The starting design is an antibody Fv modelled against the Fels-1 Prophage Protein-like protein from Pseudomonadota.

Target sequence: MKRAWGLLALLGVAACAGAAGSKQALKTPVPGVVCDKYVCADSNGLSAPLTEKYLGKNAGKKLASLGDFDHTQFTFANGIFCDVKEKLCRKDRYYGMDGKRSGAIDQHTTNLLFHPQPAKK

Starting design: VH: EVQLVQSGAEVKKPGSSVKVSCKASGGKSVNVALSWVRQAPGQGLEWMGVINPFYGTTDYAQKFQGRVTITADESTSTAYMELSSLRSEDTAVYYCARTSSDPEIEGLPYWGQGTLVTVSS VL: NFMLTQPHSVSESPGKTVTISCTRSSGGIIEKTVQWYQQRPGSAPTTVIYRNKFRPSGVPDRFSGSIDSSSNSASLTISGLKTEDEADYYCQSEVSGKDQVVFGGGTKLTVL

In silico complex, binder last:
């Protein structure tokens, strides 16, 4: 006896962002720079120089030690996935049946990274 | 090209622990995750847990919670799976399997050769 | 927490077509993508389909994948069966909002 439980579960769980265990909040040391505990990014993607500047030399070296990879698509430690070409951050990186990204837009992180407000004096 | 090379076969007594290693080459990124999957003789694939080696974050299947520990050593590009309180039912081939650094490729395209762990009284 | 159910075994003659089903027990099959792995005896699994329908480089086009939301299932179809296709096949998906992987129980394909 099968029922379509997924629809109701989706409505009831929309507020849960902690599915991957304990997650640290993202920081914005300056407008347009977003950091988790391990990396920093700006609107151009993950940045070893920004990571070094705001998280220290060891963090910057750790990111740089990964070698070449696409810095314009990445997931922060809190699970938020960001794509520089799309200029959006989403709650996950997955694709739907139509072949397009299906993760819900995370407007807060999208604004922090791609539409920053100037710092107050 | 990504390659995963695992440590050799082990014979263990009940009640002991085993620690299997998985050395990865190439394809590093903040986005990769490495899973451990076991297969008992004549049985299917059973997912045990996952680590993101860059962030150090882990998640475990409930069946193995409390008995399995997955770790990674960034300096040697090696992940480890330790299973404690071994029983004869833990006799299996243990695989490490890894995601692609390309976020457009989903699933586990890279697998180690497997490590046979035999638990015999 | 969901299961992926596959038939235990299927068989078919060389040159024919076989379809292996993968039915999700709770939640929607479309919530996450489905991968398919082939495993020959003594070997690690290899990917034949990812993201529901895409083939990795080197996988013949006689392997195809599909999703049917009405039956809440994924399918692997192998046309023009060859004796080398005899293997175990596993579907795989993920738990929404977690980093947890789910495998189907596996299907033994025999090519008679």
């Amino acid at each position: 006896m099968k029922r379509a439980w997924g629809l109701l579960a989706l409505l009831g769980v929309a507020a849960c962002a902690g599915a991957a265990g304990s997650k640290q909040a993202l920081k914005t040391p300056v407008p347009g720079v977003v950091c988790d505990k391990y990396v920093c990014a700006d609107s151009n993607g993950l940045s070893a120089p920004l990571t070094e500047k705001y998280l220290g030399k060891n963090a910057g070296k750790k990111l740089a030690s990964l070698g070449d990879f696409d810095h314009t698509q990445f997931t922060f430690a809190n699970g938020i996935f960001c794509d520089v070409k799309e200029k959006l951050c989403r709650k996950d990186r997955y694709y739907g049946m139509d072949g397009k990204r299906s993760g819900a837009i995370d407007q807060h992180t999208t604004n922090l990274l791609f539409h920053p407000q100037p710092a107050k004096k | 090209e990504v390659q995963l090379v695992q440590s050799g076969a082990e014979v263990k007594k009940p009640g002991s622990s085993v620690k299997v290693s998985c050395k990865a080459s190439g394809g590093k990124s903040v986005n990769v995750a490495l899973s451990w999957v076991r297969q008992a003789p004549g049985q299917g694939l059973e997912w045990m847990g996952v680590i993101n080696p860059f962030y150090g974050t882990t998640d475990y299947a409930q069946k193995f919670q409390g008995r399995v520990t997955i770790t990674a050593d960034e300096s040697t590009s090696t992940a480890y799976m330790e299973l404690s309180s071994l029983r004869s039912e833990d006799t299996a081939v243990y695989y490490c399997a890894r995601t692609s650094s390309d976020p457009e490729i989903e699933g586990l395209p890279y697998w180690g050769q497997g490590t046979l762990v035999t638990v015999s009284s | 927490n969901f299961m992926l159910t596959q038939p235990h075994s299927v068989s078919e003659s060389p040159g024919k077509t076989v379809t292996i089903s993968c039915t999700r027990s709770s939640g929607g099959i479309i919530e996450k993508t489905v991968q398919w792995y082939q495993q020959r005896p003594g070997s690690a699994p290899t990917t034949v389909i990812y993201r529901n329908k895409f083939r990795p480089s080197g996988v013949p086009d006689r392997f195809s994948g599909s999703i049917d939301s009405s039956s809440n299932s994924a399918s692997l179809t192998i046309s023009g069966l060859k004796t080398e296709d005899e293997a175990d096949y596993y579907c795989q998906s993920e738990v929404s909002g977690k980093d947890q992987v789910v495998f189907g129980g596996g299907t033994k394909l025999t090519v008679l």

Structures and outcomes alike come from computation rather than measurement. Binder residues are labelled VH or VL and numbered sequentially along each chain.

VH F54 lies against target V39, K62, L63 and L66, while VH N31 and Y55 hydrogen-bond to the backbone of a target strand. VH E104 and E106 form salt bridges with target R101 and R93, respectively. VL meets the target loop carrying Y94, Y95 and M97. Each mutant is made from, and compared with, the best design so far, called the incumbent.

## VH V30W

The VH V30W mutant is predicted to be a far weaker binder than the incumbent. The CDR-H1 valine rests against target L46, whereas the mutant cannot be placed reliably on the target. Tryptophan may be too bulky here, though there are no dependable contacts to confirm this.

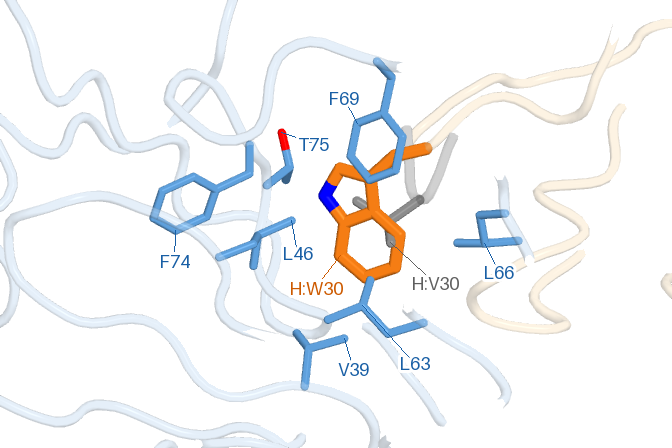
VH V30W near target L46, F69 and F74, with the old side chain gray, the new one orange and target residues blue. These views use one predicted model apiece and draw its polar contacts as dashes; the text counts only contacts that most of the models share.

## VL R51Y

Taken on its own, VL R51Y appears to strongly disfavor predicted binding. The CDR-L2 arginine lies against target Y95, and with tyrosine no trustworthy binding mode emerges. Arginine's flexible chain and flat, charged tip often suit an aromatic neighbor, and a rigid ring may not reproduce that fit.

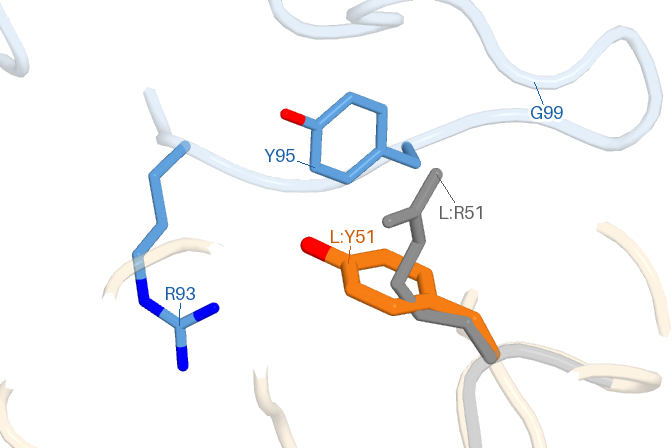
VL R51Y laid onto the earlier design's pose, with target R93, Y95 and G99.

## VL E94Y

In the VL E94Y mutant, computed recognition of the target is greatly improved, and it becomes the incumbent. The CDR-L3 glutamate hydrogen-bonds to target Y94, while the new tyrosine packs against it. The binder also shifts, bringing VH Y55 against target F76, VH E106 against target Y94, and VH E74 into a salt bridge with target K62. The benefit may come from both the aromatic pairing and this wider adjustment.

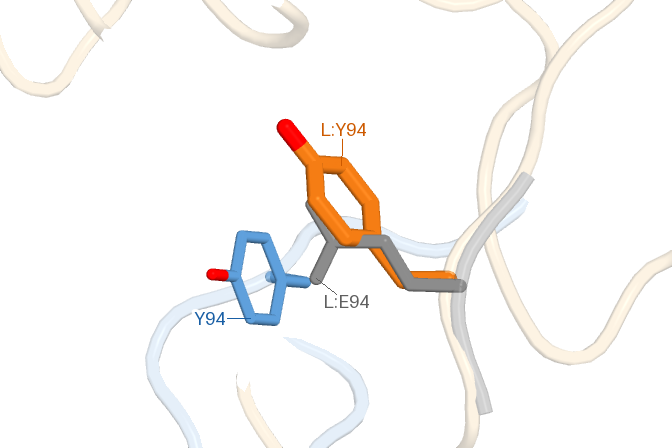
VL E94Y beside target Y94, with the old binder laid onto the new pose.

## VH V30H

Checked in silico, VH V30H looks like a major downgrade. In the incumbent, valine sits among target L46, F69 and F74. Histidine reaches the same residues, but its neighbors suffer: VH K28 leaves target L66, VH S29 leaves target F69, and VH N31 loses its hydrogen bond to the target T75 backbone. A larger, polar ring seems to enter this hydrophobic patch only at the loop's expense.

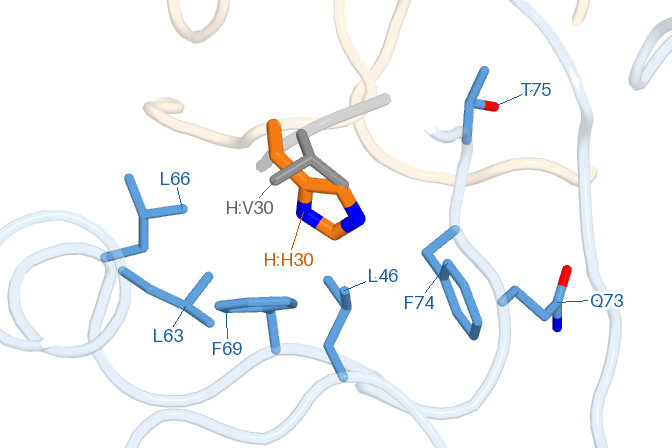
VH V30H among target L46, L66, F69 and F74.

## VH F54M

Consider VH F54M, which is predicted to worsen binding sharply. The CDR-H2 phenylalanine contacts target V39, K62, L63 and L66, and its backbone hydrogen-bonds to that lysine. Methionine keeps only target L66. VH K28, S29 and V30 also lose packing, despite some new contacts nearby. Hydrophobicity alone is probably insufficient where a broad, rigid ring spans the helix surface.

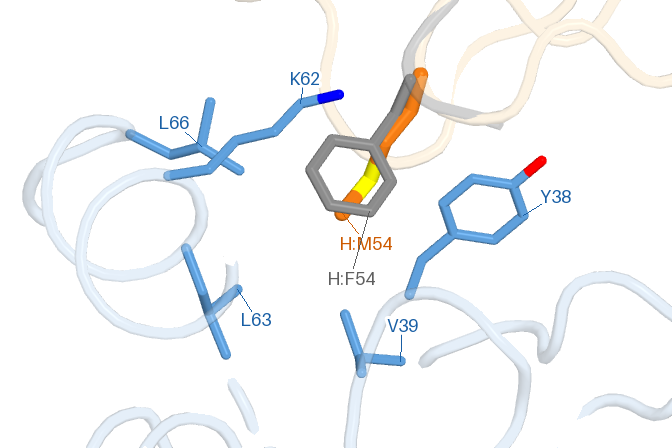
VH F54M with target V39, K62, L63 and L66.

## VH Y55V

In the calculations, VH Y55V appears to compromise binding severely. The CDR-H2 tyrosine packs against target Y38, V39, F76 and A77 and hydrogen-bonds to target D36 and the T75 backbone. Valine retains only target Y38, and the binder moves. The likely cause is that valine has neither the ring's reach nor its hydroxyl.

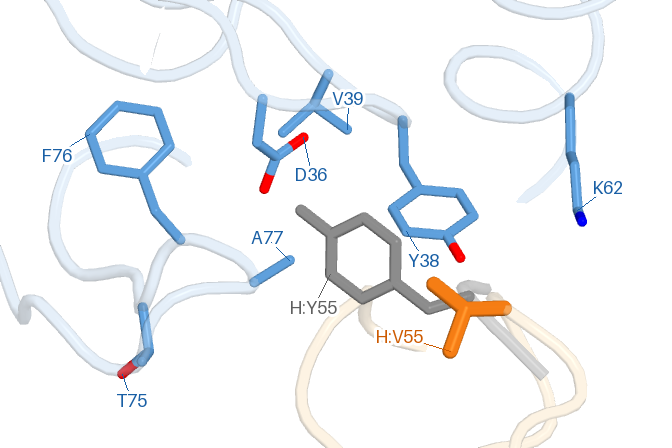
VH Y55V with target D36, Y38, V39, T75, F76 and A77.

## VH S29Y

The VH S29Y mutant is expected to be a much weaker binder than the incumbent. Serine and tyrosine both touch target F69 from CDR-H1, so the ring adds no new partner. Meanwhile the binder shifts, separating VH V30 from target L46 and VH F54 from target L63. The added bulk may pry these hydrophobic contacts apart.

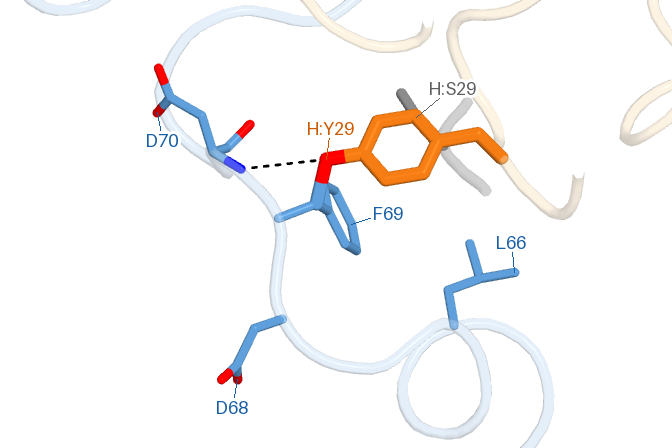
VH S29Y near target L66, D68, F69 and D70.

## VH S29L

By itself, VH S29L appears to weigh heavily against modelled binding. Leucine gives up serine's contact with target F69 and finds no lasting replacement. As the binder moves, VH V30 trades target L46 for L66, VH F54 loses target L63, and VH N31 loses its bond to the target T75 backbone. Together with the tyrosine result, this suggests that the position needs a small residue.

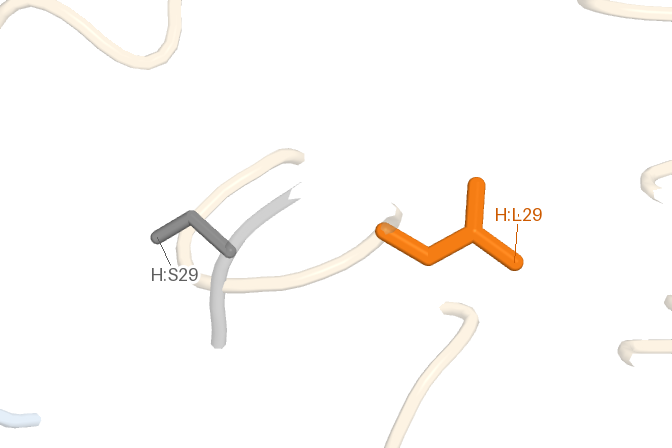
VH S29L, with the old binder laid onto the new pose and no target residue close enough to draw.

## VL G97K

In the VL G97K mutant, predicted recognition is poorer than in the incumbent. The CDR-L3 glycine hydrogen-bonds through its backbone to target D92. Lysine could in principle pair with that aspartate, yet it makes no persistent target contact. The binder shifts, and its losses include the bond from the VL E31 backbone to target S102. Glycine may permit a loop shape that lysine resists.

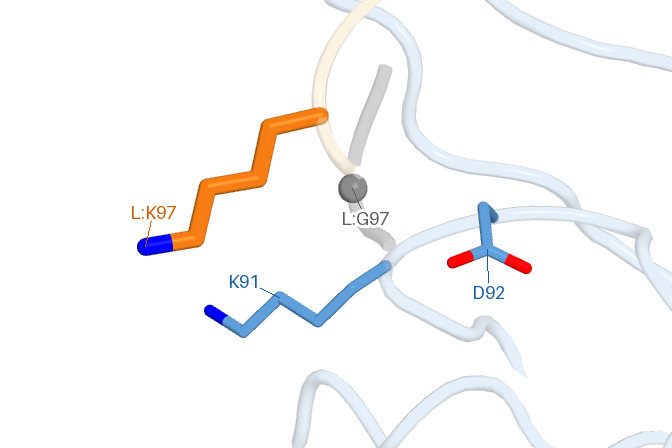
VL G97K near target K91 and D92.

## VH P103W

Tested computationally, VH P103W looks like a downgrade. The CDR-H3 proline rests on target Q73, while tryptophan reaches target L46, L66, F69 and F74 in an altered pose. VH K28 comes off target L66, and hydrogen bonds disappear between VH E104 and target Y95 and between VL R51 and the target G99 backbone. The new hydrophobic packing apparently fails to repay these losses.

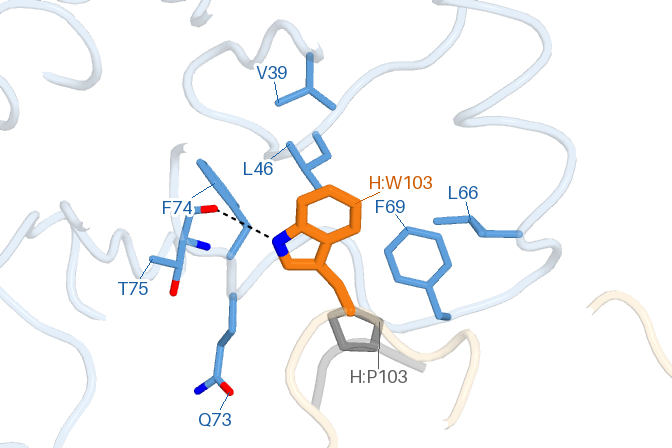
VH P103W with target L46, L66, F69, Q73 and F74, the old binder laid onto the new pose.

## VL K32A

Consider VL K32A, which is expected to worsen binding. The CDR-L1 lysine forms a salt bridge with target D92, lies along target Y94 and hydrogen-bonds to target S102. Alanine merely grazes target Y95. In the shifted complex, the backbones of VL E31 and G97 also release target S102 and D92, respectively, suggesting that lysine helps organize the surrounding polar network.

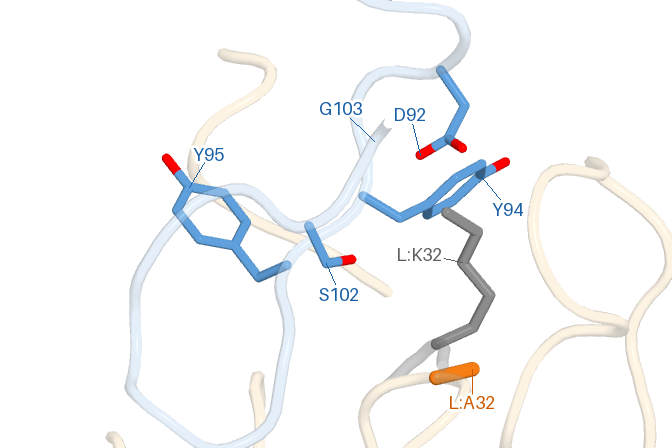
VL K32A with target D92, Y94, Y95 and S102.

## VL K32H

As modelled, VL K32H appears to compromise binding badly. Histidine preserves the packing against target Y94 but loses the links to target D92 and S102, and the binder repositions. Being shorter and mostly uncharged, it is probably a poor substitute for lysine. The contacts do not explain why the penalty exceeds that of alanine.

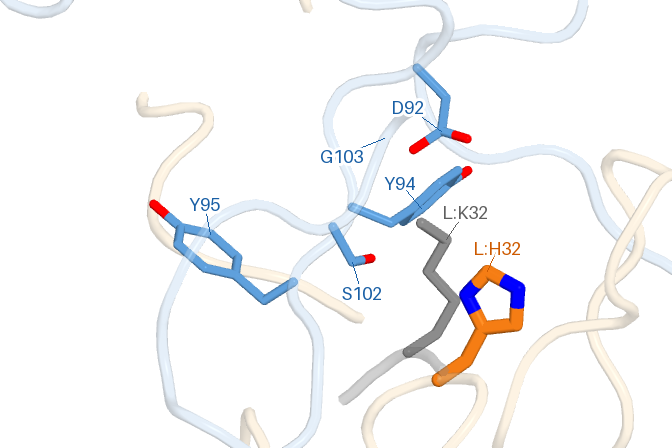
VL K32H with target D92, Y94 and S102.

## VH N31Y

The VH N31Y mutant is computed to be a far weaker binder than the incumbent. The CDR-H1 asparagine hydrogen-bonds to the backbone of target Q73 and T75 and to the T75 side chain, while touching target F74. Tyrosine makes only glancing contacts from a displaced pose. A compact amide can both donate and accept bonds along a strand, a geometry the long phenol presumably cannot match.

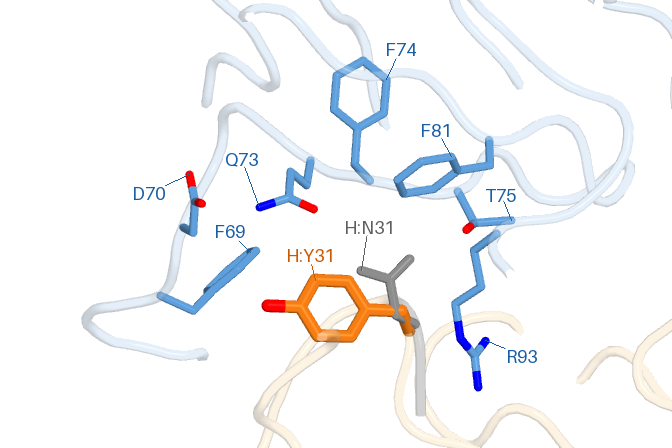
VH N31Y near target F69, Q73, F74, T75 and R93.

## VL I30L

Taken alone, VL I30L appears to favor predicted binding, and it joins VL E94Y in the incumbent. Either CDR-L1 residue packs against target M97 and shares a backbone-to-backbone hydrogen bond with it. The only contact change is that framework residue VL I67 leaves this methionine, which does not explain the gain. Leucine's different branching may simply fit better.

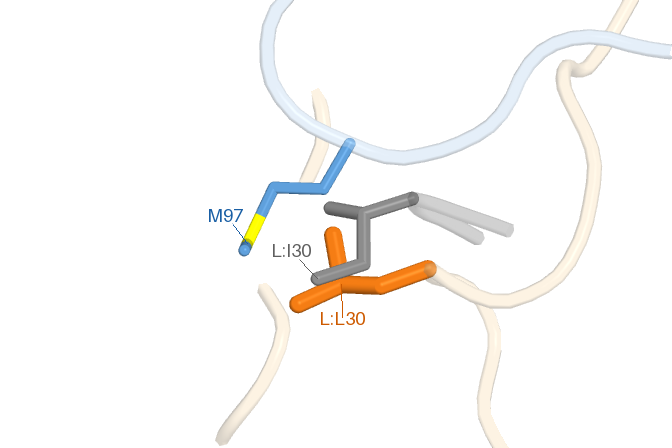
VL I30L beside target M97.

## VH A33L

In the VH A33L mutant, modelled recognition is improved over the incumbent, so this mutation is also carried forward. The CDR-H1 alanine scarcely reaches target R93, whereas leucine packs against it, with no other contact changes. Arginine has a nonpolar stretch below its charged tip, and leucine plausibly fills spare room beside it.

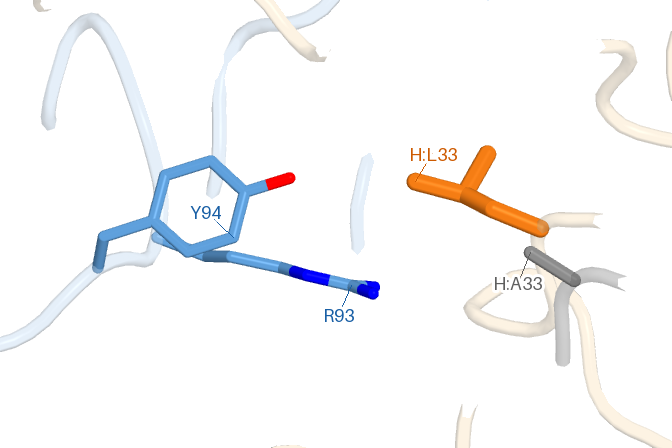
VH A33L near target R93 and Y94.

## VL K32R

Checked in silico, VL K32R looks like a downgrade. Arginine stays against target Y94 but loses lysine's salt bridge to target D92 and hydrogen bond to target S102. Changes elsewhere are mixed, with VH Y55 engaging target D36 while VH V30 and N31 shed contacts. Since the charge is conserved, lysine's length and compact tip seem to matter as well.

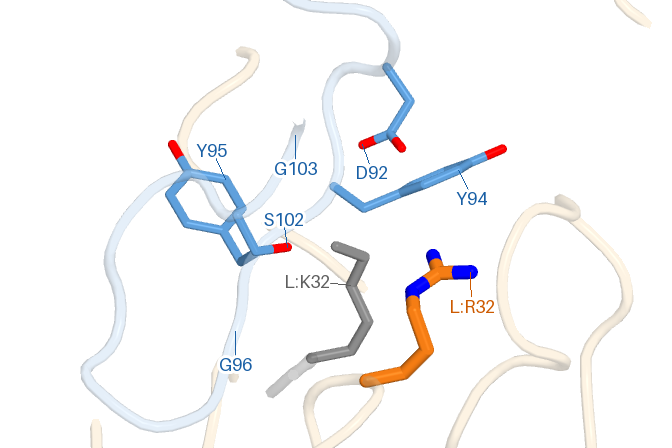
VL K32R with target D92, Y94 and S102.

## What the target favors

The best design of the series is VH A33L + VL I30L + VL E94Y. It has a confidently modelled interface and is predicted to bind far better than the starting design.

Final design: VH: EVQLVQSGAEVKKPGSSVKVSCKASGGKSVNVLLSWVRQAPGQGLEWMGVINPFYGTTDYAQKFQGRVTITADESTSTAYMELSSLRSEDTAVYYCARTSSDPEIEGLPYWGQGTLVTVSS VL: NFMLTQPHSVSESPGKTVTISCTRSSGGILEKTVQWYQQRPGSAPTTVIYRNKFRPSGVPDRFSGSIDSSSNSASLTISGLKTEDEADYYCQSYVSGKDQVVFGGGTKLTVL

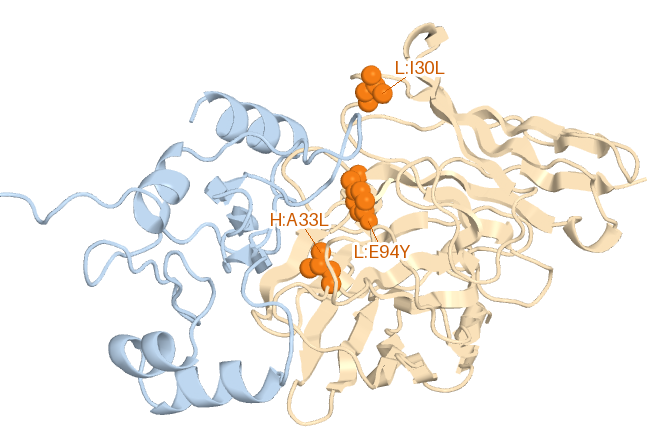
The whole final complex, with the target pale blue, the binder pale orange and the side chains that differ from the start as orange spheres.

On the VH side, the predictions favor aromatic rings at F54 and Y55, covering the target's helix and the surface around Y38 and V39. They favor compact residues in CDR-H1: VH S29 beside target F69, VH V30 in the hydrophobic patch, and VH N31 bonding to the strand. VH position 33 has room for leucine against target R93, while proline is preferred to tryptophan at VH 103.

On the VL side, they favor tyrosine at 94 against target Y94, leucine at 30 against target M97, and arginine at 51 against target Y95. Lysine at VL 32 and glycine at VL 97 hold the polar contacts around target D92.

The changes to avoid are added bulk at VH 29 to 31, loss of either CDR-H2 ring, and replacement of VL K32, even by another cation. Extra packing is expected to help where it leaves the surrounding interface engaged.